Researcher: What surface does this minibinder cover on its target, a HEAT repeat domain-containing protein from Streptomyces?

The target sequence is MLTGLAELDEWGVPAPESLGGRVRAAVLAELPLLMGCLTDPDPFVRQAAIRLACVGTRPADPAVVRTLADLHESDPSALTRADALTALSLLDPDPATVRDREATALDDRDREVRLAAALSGLDRAEPPYPAALMAVVATARTSS

The 64-residue starting binder is MKTRKEQAIDLILKKISIVKESIKNGEDIEEGLELFENLKEILKIVVKNDPDAKEYAEELIKKI

The predicted pose of the binder on its target:
Amino acid sequence: MLTGLAELDEWGVPAPESLGGRVRAAVLAELPLLMGCLTDPDPFVRQAAIRLACVGTRPADPAVVRTLADLHESDPSALTRADALTALSLLDPDPATVRDREATALDDRDREVRLAAALSGLDRAEPPYPAALMAVVATARTSS
Amino acid sequence: MKTRKEQAIDLILKKISIVKESIKNGEDIEEGLELFENLKEILKIVVKNDPDAKEYAEELIKKI
């Protein structure tokens, strides 16, 4: 009973009265709008929606995770695909899926996607940083 | 009749209002300042290259 509520708070559901809880509640009240923005024809609306998901939907609604996965896999904008990958690394609760997606993305033909994958992997790493990830970052940033 | 972009701006500013109230009350200051900066960046993204959306957002900011 009460133990279950405390455990949920510990595992990433913020207390309802906290700032995080109030922001989350505001996002969840407008979840259909967020979902529509994630698929909006304007790429700046899609990009803003991806970032909004990171601010206010943790722990993530499964529909948000599925929509971000679709954006990562098929959005015509490389920047949107990269941003979706970054958001998925934060929001998808399945660590095996996150690691597999990042590993695949490290060899993506688009440098924005490769960079997003490497930075997400480095965010989880501790020094000394994996040389393979550092090499991807160095290569993806030098686009001349 | 509100566009989806205007609805997105409304949502972002609603979150900014929540964060500003928390900061004003002295609650969660560090988290609040970080969230505020993130939400401002999101607002800049959604209005990018869109003067009408920027004007819409600026008028609403005066009210919060």
């Amino acid at each position: 009973m009460l133990t279950g509520l405390a455990e949920l708070d510990e595992w990433g559901v913020p207390a309802p009265e906290s700032l995080g809880g109030r922001v989350r509640a505001a996002v969840l009240a407008e979840l259909p709008l967020l979902m529509g923005c994630l698929t909006d024809p304007d790429p700046f609306v899609r990009q803003a929606a991806i970032r909004l998901a990171c601010v206010g939907t943790r722990p993530a609604d499964p529909a948000v995770v599925r929509t971000l996965a679709d954006l990562h896999e098929s959005d015509p904008s490389a920047l949107t695909r990269a941003d979706a990958l970054t958001a998925l690394s934060l929001l998808d609760p399945d660590p095996a899926t996150v690691r597999d997606r990042e590993a695949t993305a490290l060899d993506d033909r688009d440098r924005e996607v490769r960079l997003a994958a490497a930075l997400s992997g480095l965010d989880r790493a501790e020094p000394p940083y994996p040389a393979a990830l550092m090499a991807v970052v160095a290569t993806a940033r030098t686009s001349s | 009749m509100k566009t989806r972009k205007e609805q997105a701006i409304d949502l972002i500013l609603k979150k900014i209002s929540i964060v500003k109230e928390s900061i004003k009350n002295g609650e969660d200051i560090e988290e609040g300042l970080e969230l505020f900066e993130n939400l401002k960046e999101i607002l800049k993204i959604v209005v990018k290259n869109d003067p009408d959306a920027k004007e819409y957002a600026e008028e609403l900011i005066k009210k919060i």

Modeller: It covers a largely hydrophobic helical face bordered by charged residues. Binder helix 1 runs from target D40 and D42 past L33 and L52 to R22, while helix 2 lies against target L19, F44, A48 and R51. All structures and outcomes here are computational predictions, with no assay behind them.

Researcher: With that design as the reference, what does S22M+I45Y do?

Modeller: It is predicted to be severely damaging, leaving no reliable bound structure. In the reference, S22 on helix 1 touches target L19, and I45 on helix 2 rests against target F44, Q47, A48 and R51. Either larger side chain might crowd its site.

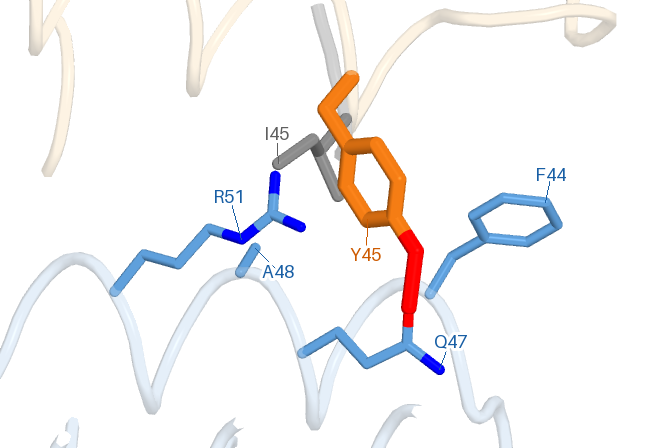
Binder change I45Y beside target F44, Q47, A48 and R51, with the old side chain gray, the new one orange and target residues blue. Dashes in these pictures mark polar contacts in a single prediction; the text goes by what most predictions agree on, which may be fewer bonds.

Researcher: What about L35E in the binder's second helix?

Modeller: That is predicted to be damaging. The leucine lies against target L19, whereas glutamate only grazes target V23 and V55. A charge probably sits poorly among these nonpolar side chains.

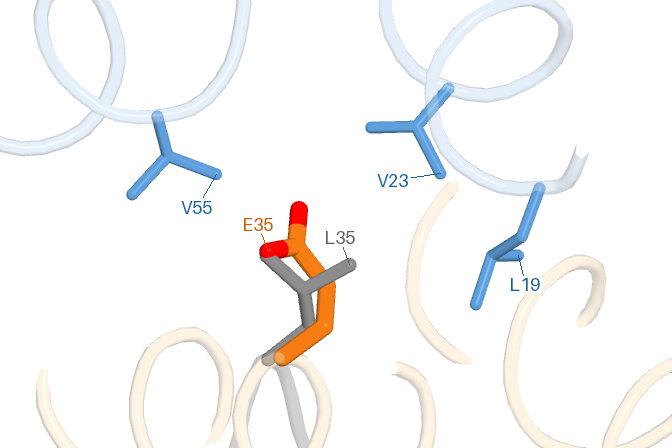
Binder change L35E with target L19, V23 and V55.

Researcher: And Q7F+D28M+I45E?

Modeller: The combination is predicted to be very damaging, and no dependable complex emerges. It alters three contacts at once: binder Q7 against target L33, the hydrogen bond from loop residue D28 to the backbone of target L19, and the packing of binder I45. The blame cannot be divided from this variant.

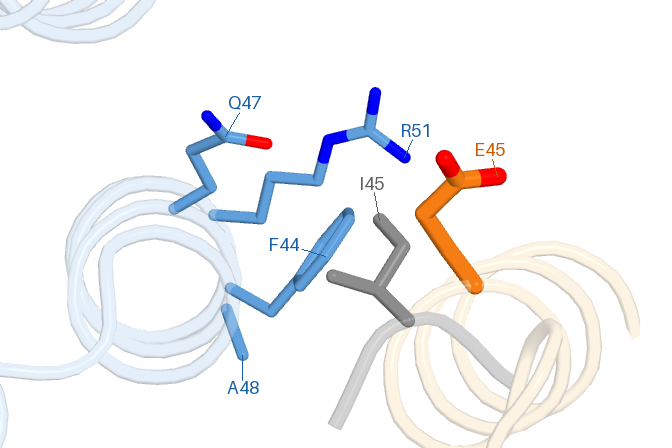
Binder change I45E with target F44, Q47, A48 and R51.

Researcher: How does A8F+D28A fare?

Modeller: This pair is predicted to be advantageous and becomes the reference. On binder helix 1, A8 hardly reaches target L33 and C37, but F8 settles against C37, A48, A49 and L52. Binder A28 stays against target L19 without the hydrogen bond, while binder R4 and I12 lose packing on target D40 and L52, respectively. The ring may fill a hydrophobic hollow, though the two changes come together.

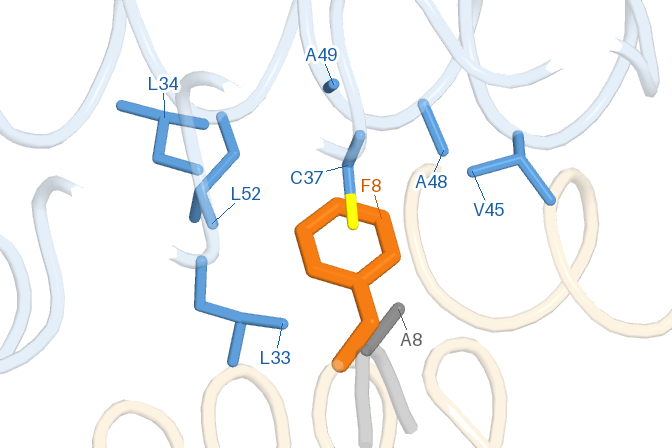
Binder change A8F among target L33, C37, A48, A49 and L52.

Researcher: What happens with F8V?

Modeller: Valine is predicted to be damaging. Of the ring's target partners it keeps only C37, and although binder I12 regains target L52, that apparently does not compensate. This single change suggests that the position needs reach as well as hydrophobicity, so F8 stays.

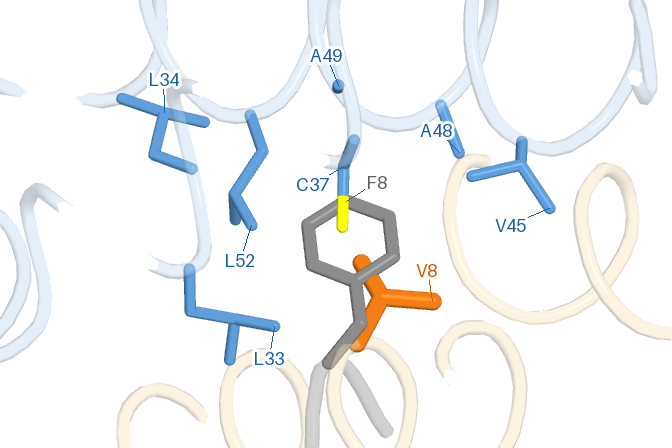
Binder change F8V among target C37, A48, A49 and L52.

Researcher: And A28E+E31Y+V46A?

Modeller: Together they are predicted to be advantageous, and all three enter the reference. Binder E28 restores the hydrogen bond to the backbone of target L19, and Y31 on helix 2 lies against that leucine, as E31 does before it. Binder A46 largely gives up valine's contact with target V45 and A48. Meanwhile binder F8 gains target V45 and binder L35 gains target V55. The helices may seat more closely, but no one change can take the credit.

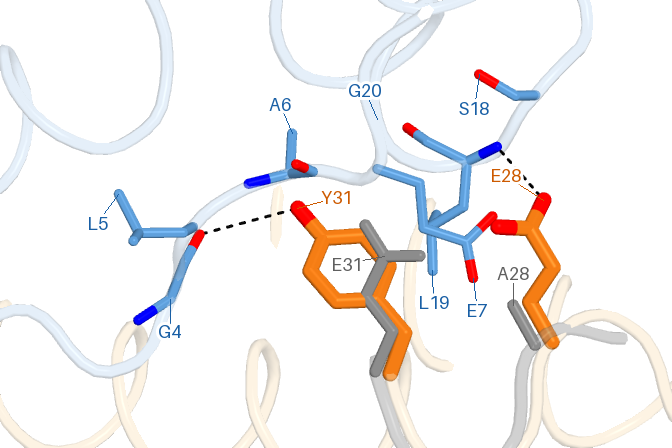
Binder changes E31Y and A28E near target G4, L5, A6 and L19.

Researcher: What comes of I18L+L39A+A46E?

Modeller: The prediction is that it is strongly damaging. On helix 1, binder L18 adds target V23 to its R22 contact. On helix 2, A39 loses a faint touch on target L52, and E46 brings a charge near nonpolar target V45 and A48. The salt bridge from binder E27 to target R22 disappears, as does packing from binder F8 to target V45 and binder K15 to target V27. Such scattered losses suggest a shifted fit.

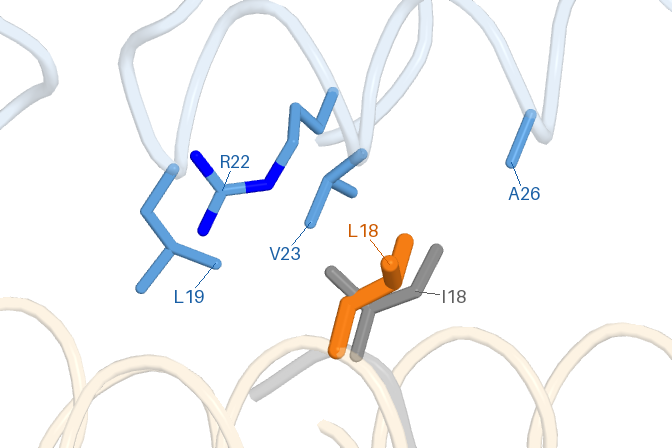
Binder change I18L with target L19, R22, V23 and A26.

Researcher: How about F8W+E28R?

Modeller: It is predicted to be highly damaging, with no credible binding arrangement. Tryptophan may be too large for the space between target C37, V45, A48, A49 and L52. Arginine also reverses the charge of the binder residue bonded to target L19, so either could be responsible.

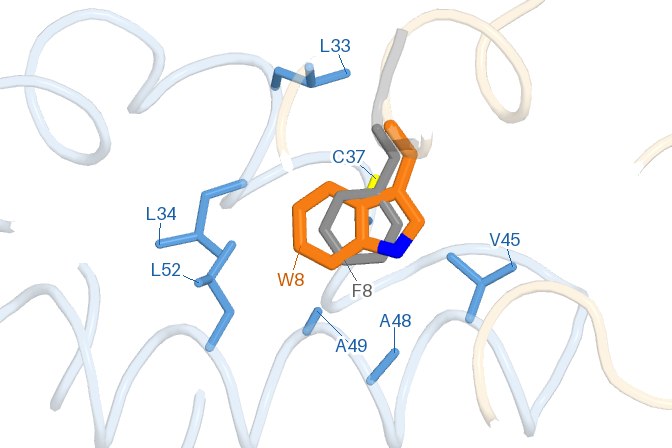
Binder change F8W among target C37, V45, A48, A49 and L52.

Researcher: And K15N, in the binder's first helix?

Modeller: Asparagine is predicted to be advantageous, and the reference takes it on. Lysine presses against target V23, A26 and V27, which asparagine merely brushes. Reduced contact does not explain the gain, though removing a charge from a hydrophobic patch might.

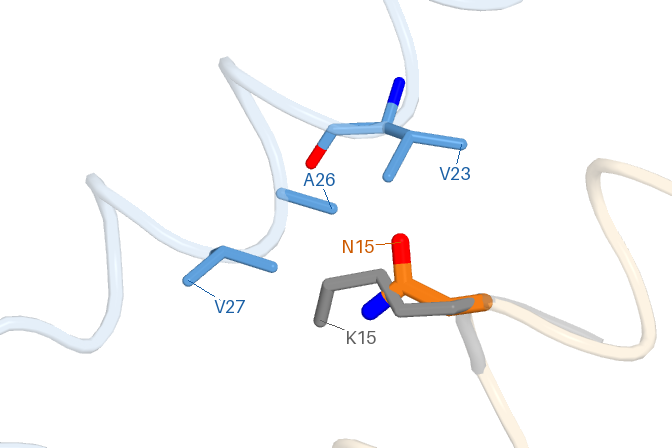
Binder change K15N with target V23, A26 and V27.

Researcher: What does F8Y+I45D+A46E give?

Modeller: A variant predicted to be damaging. Binder Y8 trades target V45 for L33 and hydrogen-bonds to the backbone of target A48 and A49. Binder D45 forms a salt bridge with target R51 but keeps only A48 of isoleucine's packing partners, and E46 scarcely meets the target. Binder K5 also slips off target V45, and binder L35 off target V55. The new polar bonds may not repay the lost packing and the cost of shedding water.

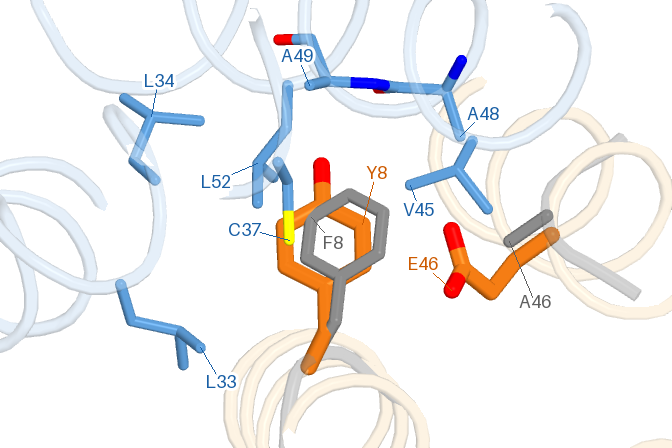
Binder changes F8Y and A46E with target L33, C37, V45, A48, A49 and L52.

Researcher: What about E28I in the binder's loop?

Modeller: It is predicted to be tolerated, with no real gain, so E28 stays. Isoleucine gives up the hydrogen bond and packing at target L19 and leans on target L5, while binder V19 moves against target L19. That hydrogen bond seems dispensable.

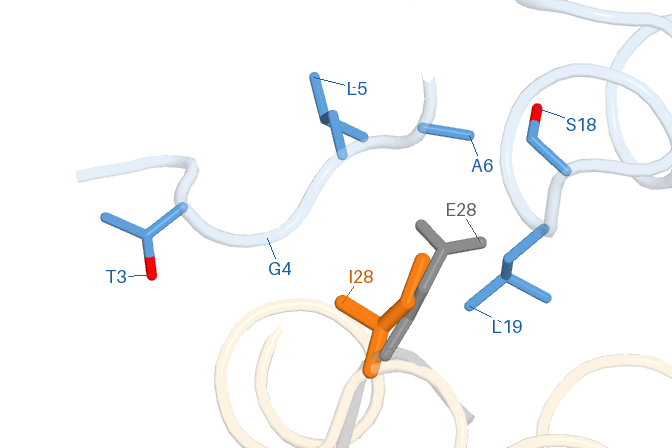
Binder change E28I near target L5 and L19.

Researcher: And Y31E?

Modeller: The return to glutamate is predicted to be tolerated, leaving the reference as it is. Binder Y31 covers target G4, L5, A6 and L19, while glutamate only skims L19. Those ring contacts appear to add little.

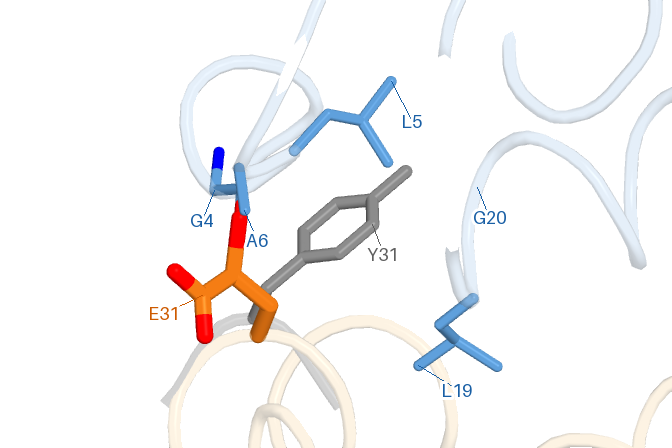
Binder change Y31E with target G4, L5, A6 and L19.

Researcher: How does V19Y turn out?

Modeller: Tyrosine is predicted to be neutral and is not kept. This binder helix 1 position barely reaches target L19 with either side chain, and valine's slight touch on target V23 goes. Binder Y31 gains target G20 as binder E28 loses packing on target L19, perhaps an even exchange.

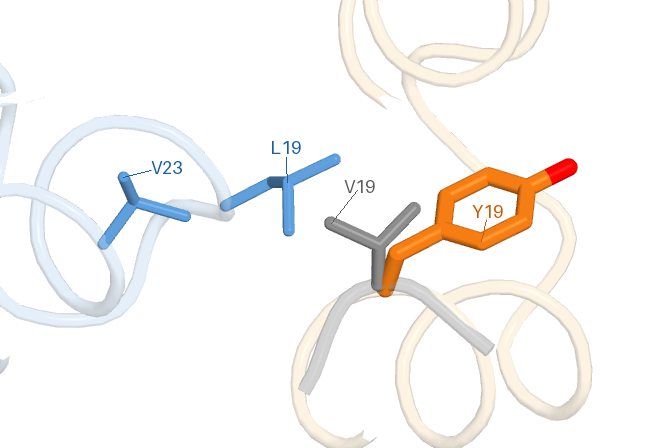
Binder change V19Y near target L19 and V23.

Researcher: What of Y31T?

Modeller: Threonine is predicted to be tolerated, without displacing tyrosine. It loses target G4, L5 and A6 and hardly meets target L19, and binder L35 parts from target V55. As with glutamate, the result suggests that a ring is optional here.

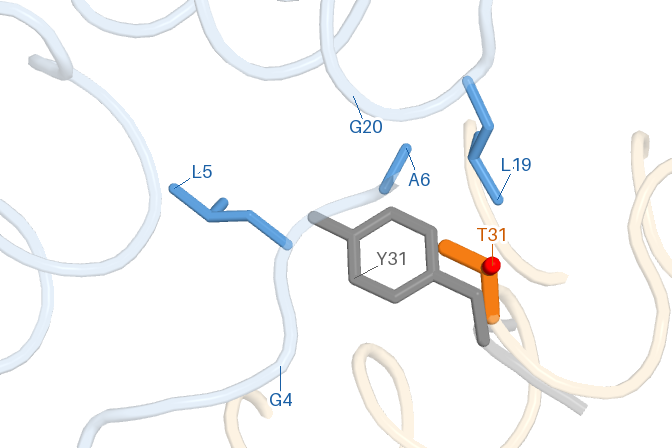
Binder change Y31T with target G4, L5, A6 and L19.

Researcher: And Q7N+E34Y?

Modeller: The pair is predicted to be tolerated but no better, so neither is adopted. Binder N7 preserves glutamine's contact with target L33. On binder helix 2, E34 just grazes target T3 and G4, and Y34 finds no lasting partner, so little is gained or lost.

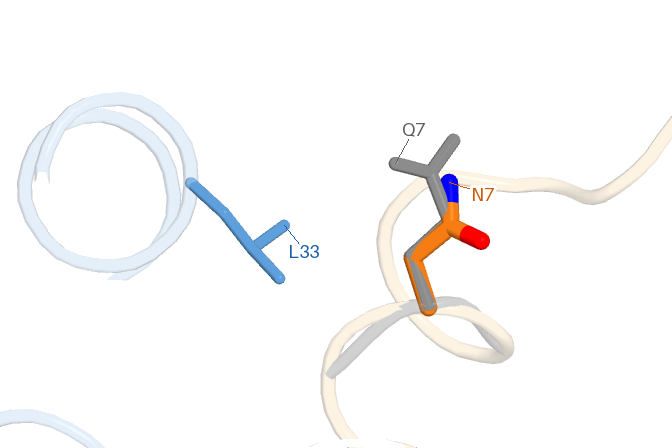
Binder change Q7N beside target L33.

Researcher: What does E28M do alone?

Modeller: It is predicted to be neutral, and glutamate remains. Methionine leaves target L19 and lightly touches target L5 and A6, while binder V19 again closes on target L19. This hints that Q7F or I45E is the trouble in Q7F+D28M+I45E, although the backgrounds differ.

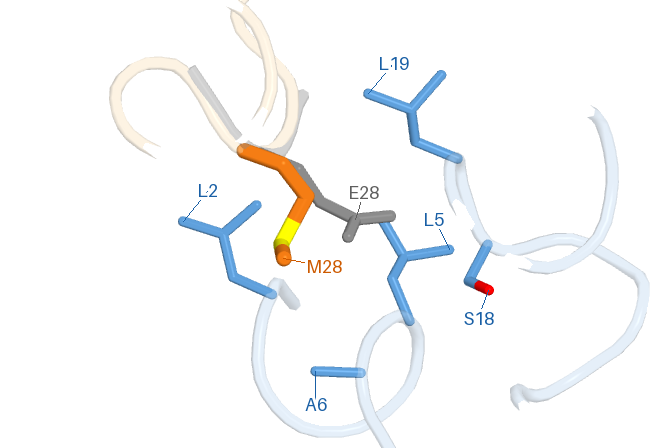
Binder change E28M near target L5, A6 and L19.

Researcher: Which design is best overall?

Modeller: The one carrying A8F+K15N+D28E+E31Y+V46A, predicted to bind far better than the start, with a confidently modelled interface.

Its sequence is MKTRKEQFIDLILKNISIVKESIKNGEEIEYGLELFENLKEILKIAVKNDPDAKEYAEELIKKI

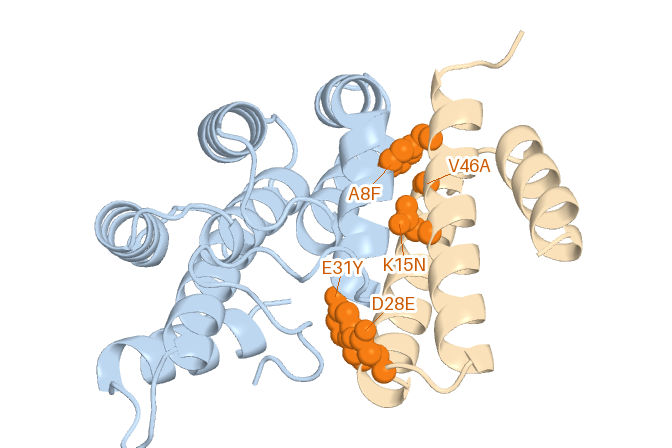
The final complex, with the target pale blue, the binder pale orange and side chains that differ from the start as orange spheres.

Researcher: So what does this target want from a binder?

Modeller: The predictions favor a hydrophobic center, with phenylalanine at binder position 8 against target C37, V45, A48, A49 and L52. They favor leucine over glutamate at binder 35, and asparagine over lysine at 15. Binder L11 and I42 add nonpolar packing, and binder R4, K5 and E27 form salt bridges with target D40, D42 and R22, respectively, though none of these five is varied.

Binder positions 19, 28 and 31 accept different side chains. Avoid shrinking F8 or putting a charge against the nonpolar patches. Keeping binder I45 and a small residue at 46 looks prudent, and tryptophan or tyrosine at 8 looks risky, but that evidence comes only from combined changes.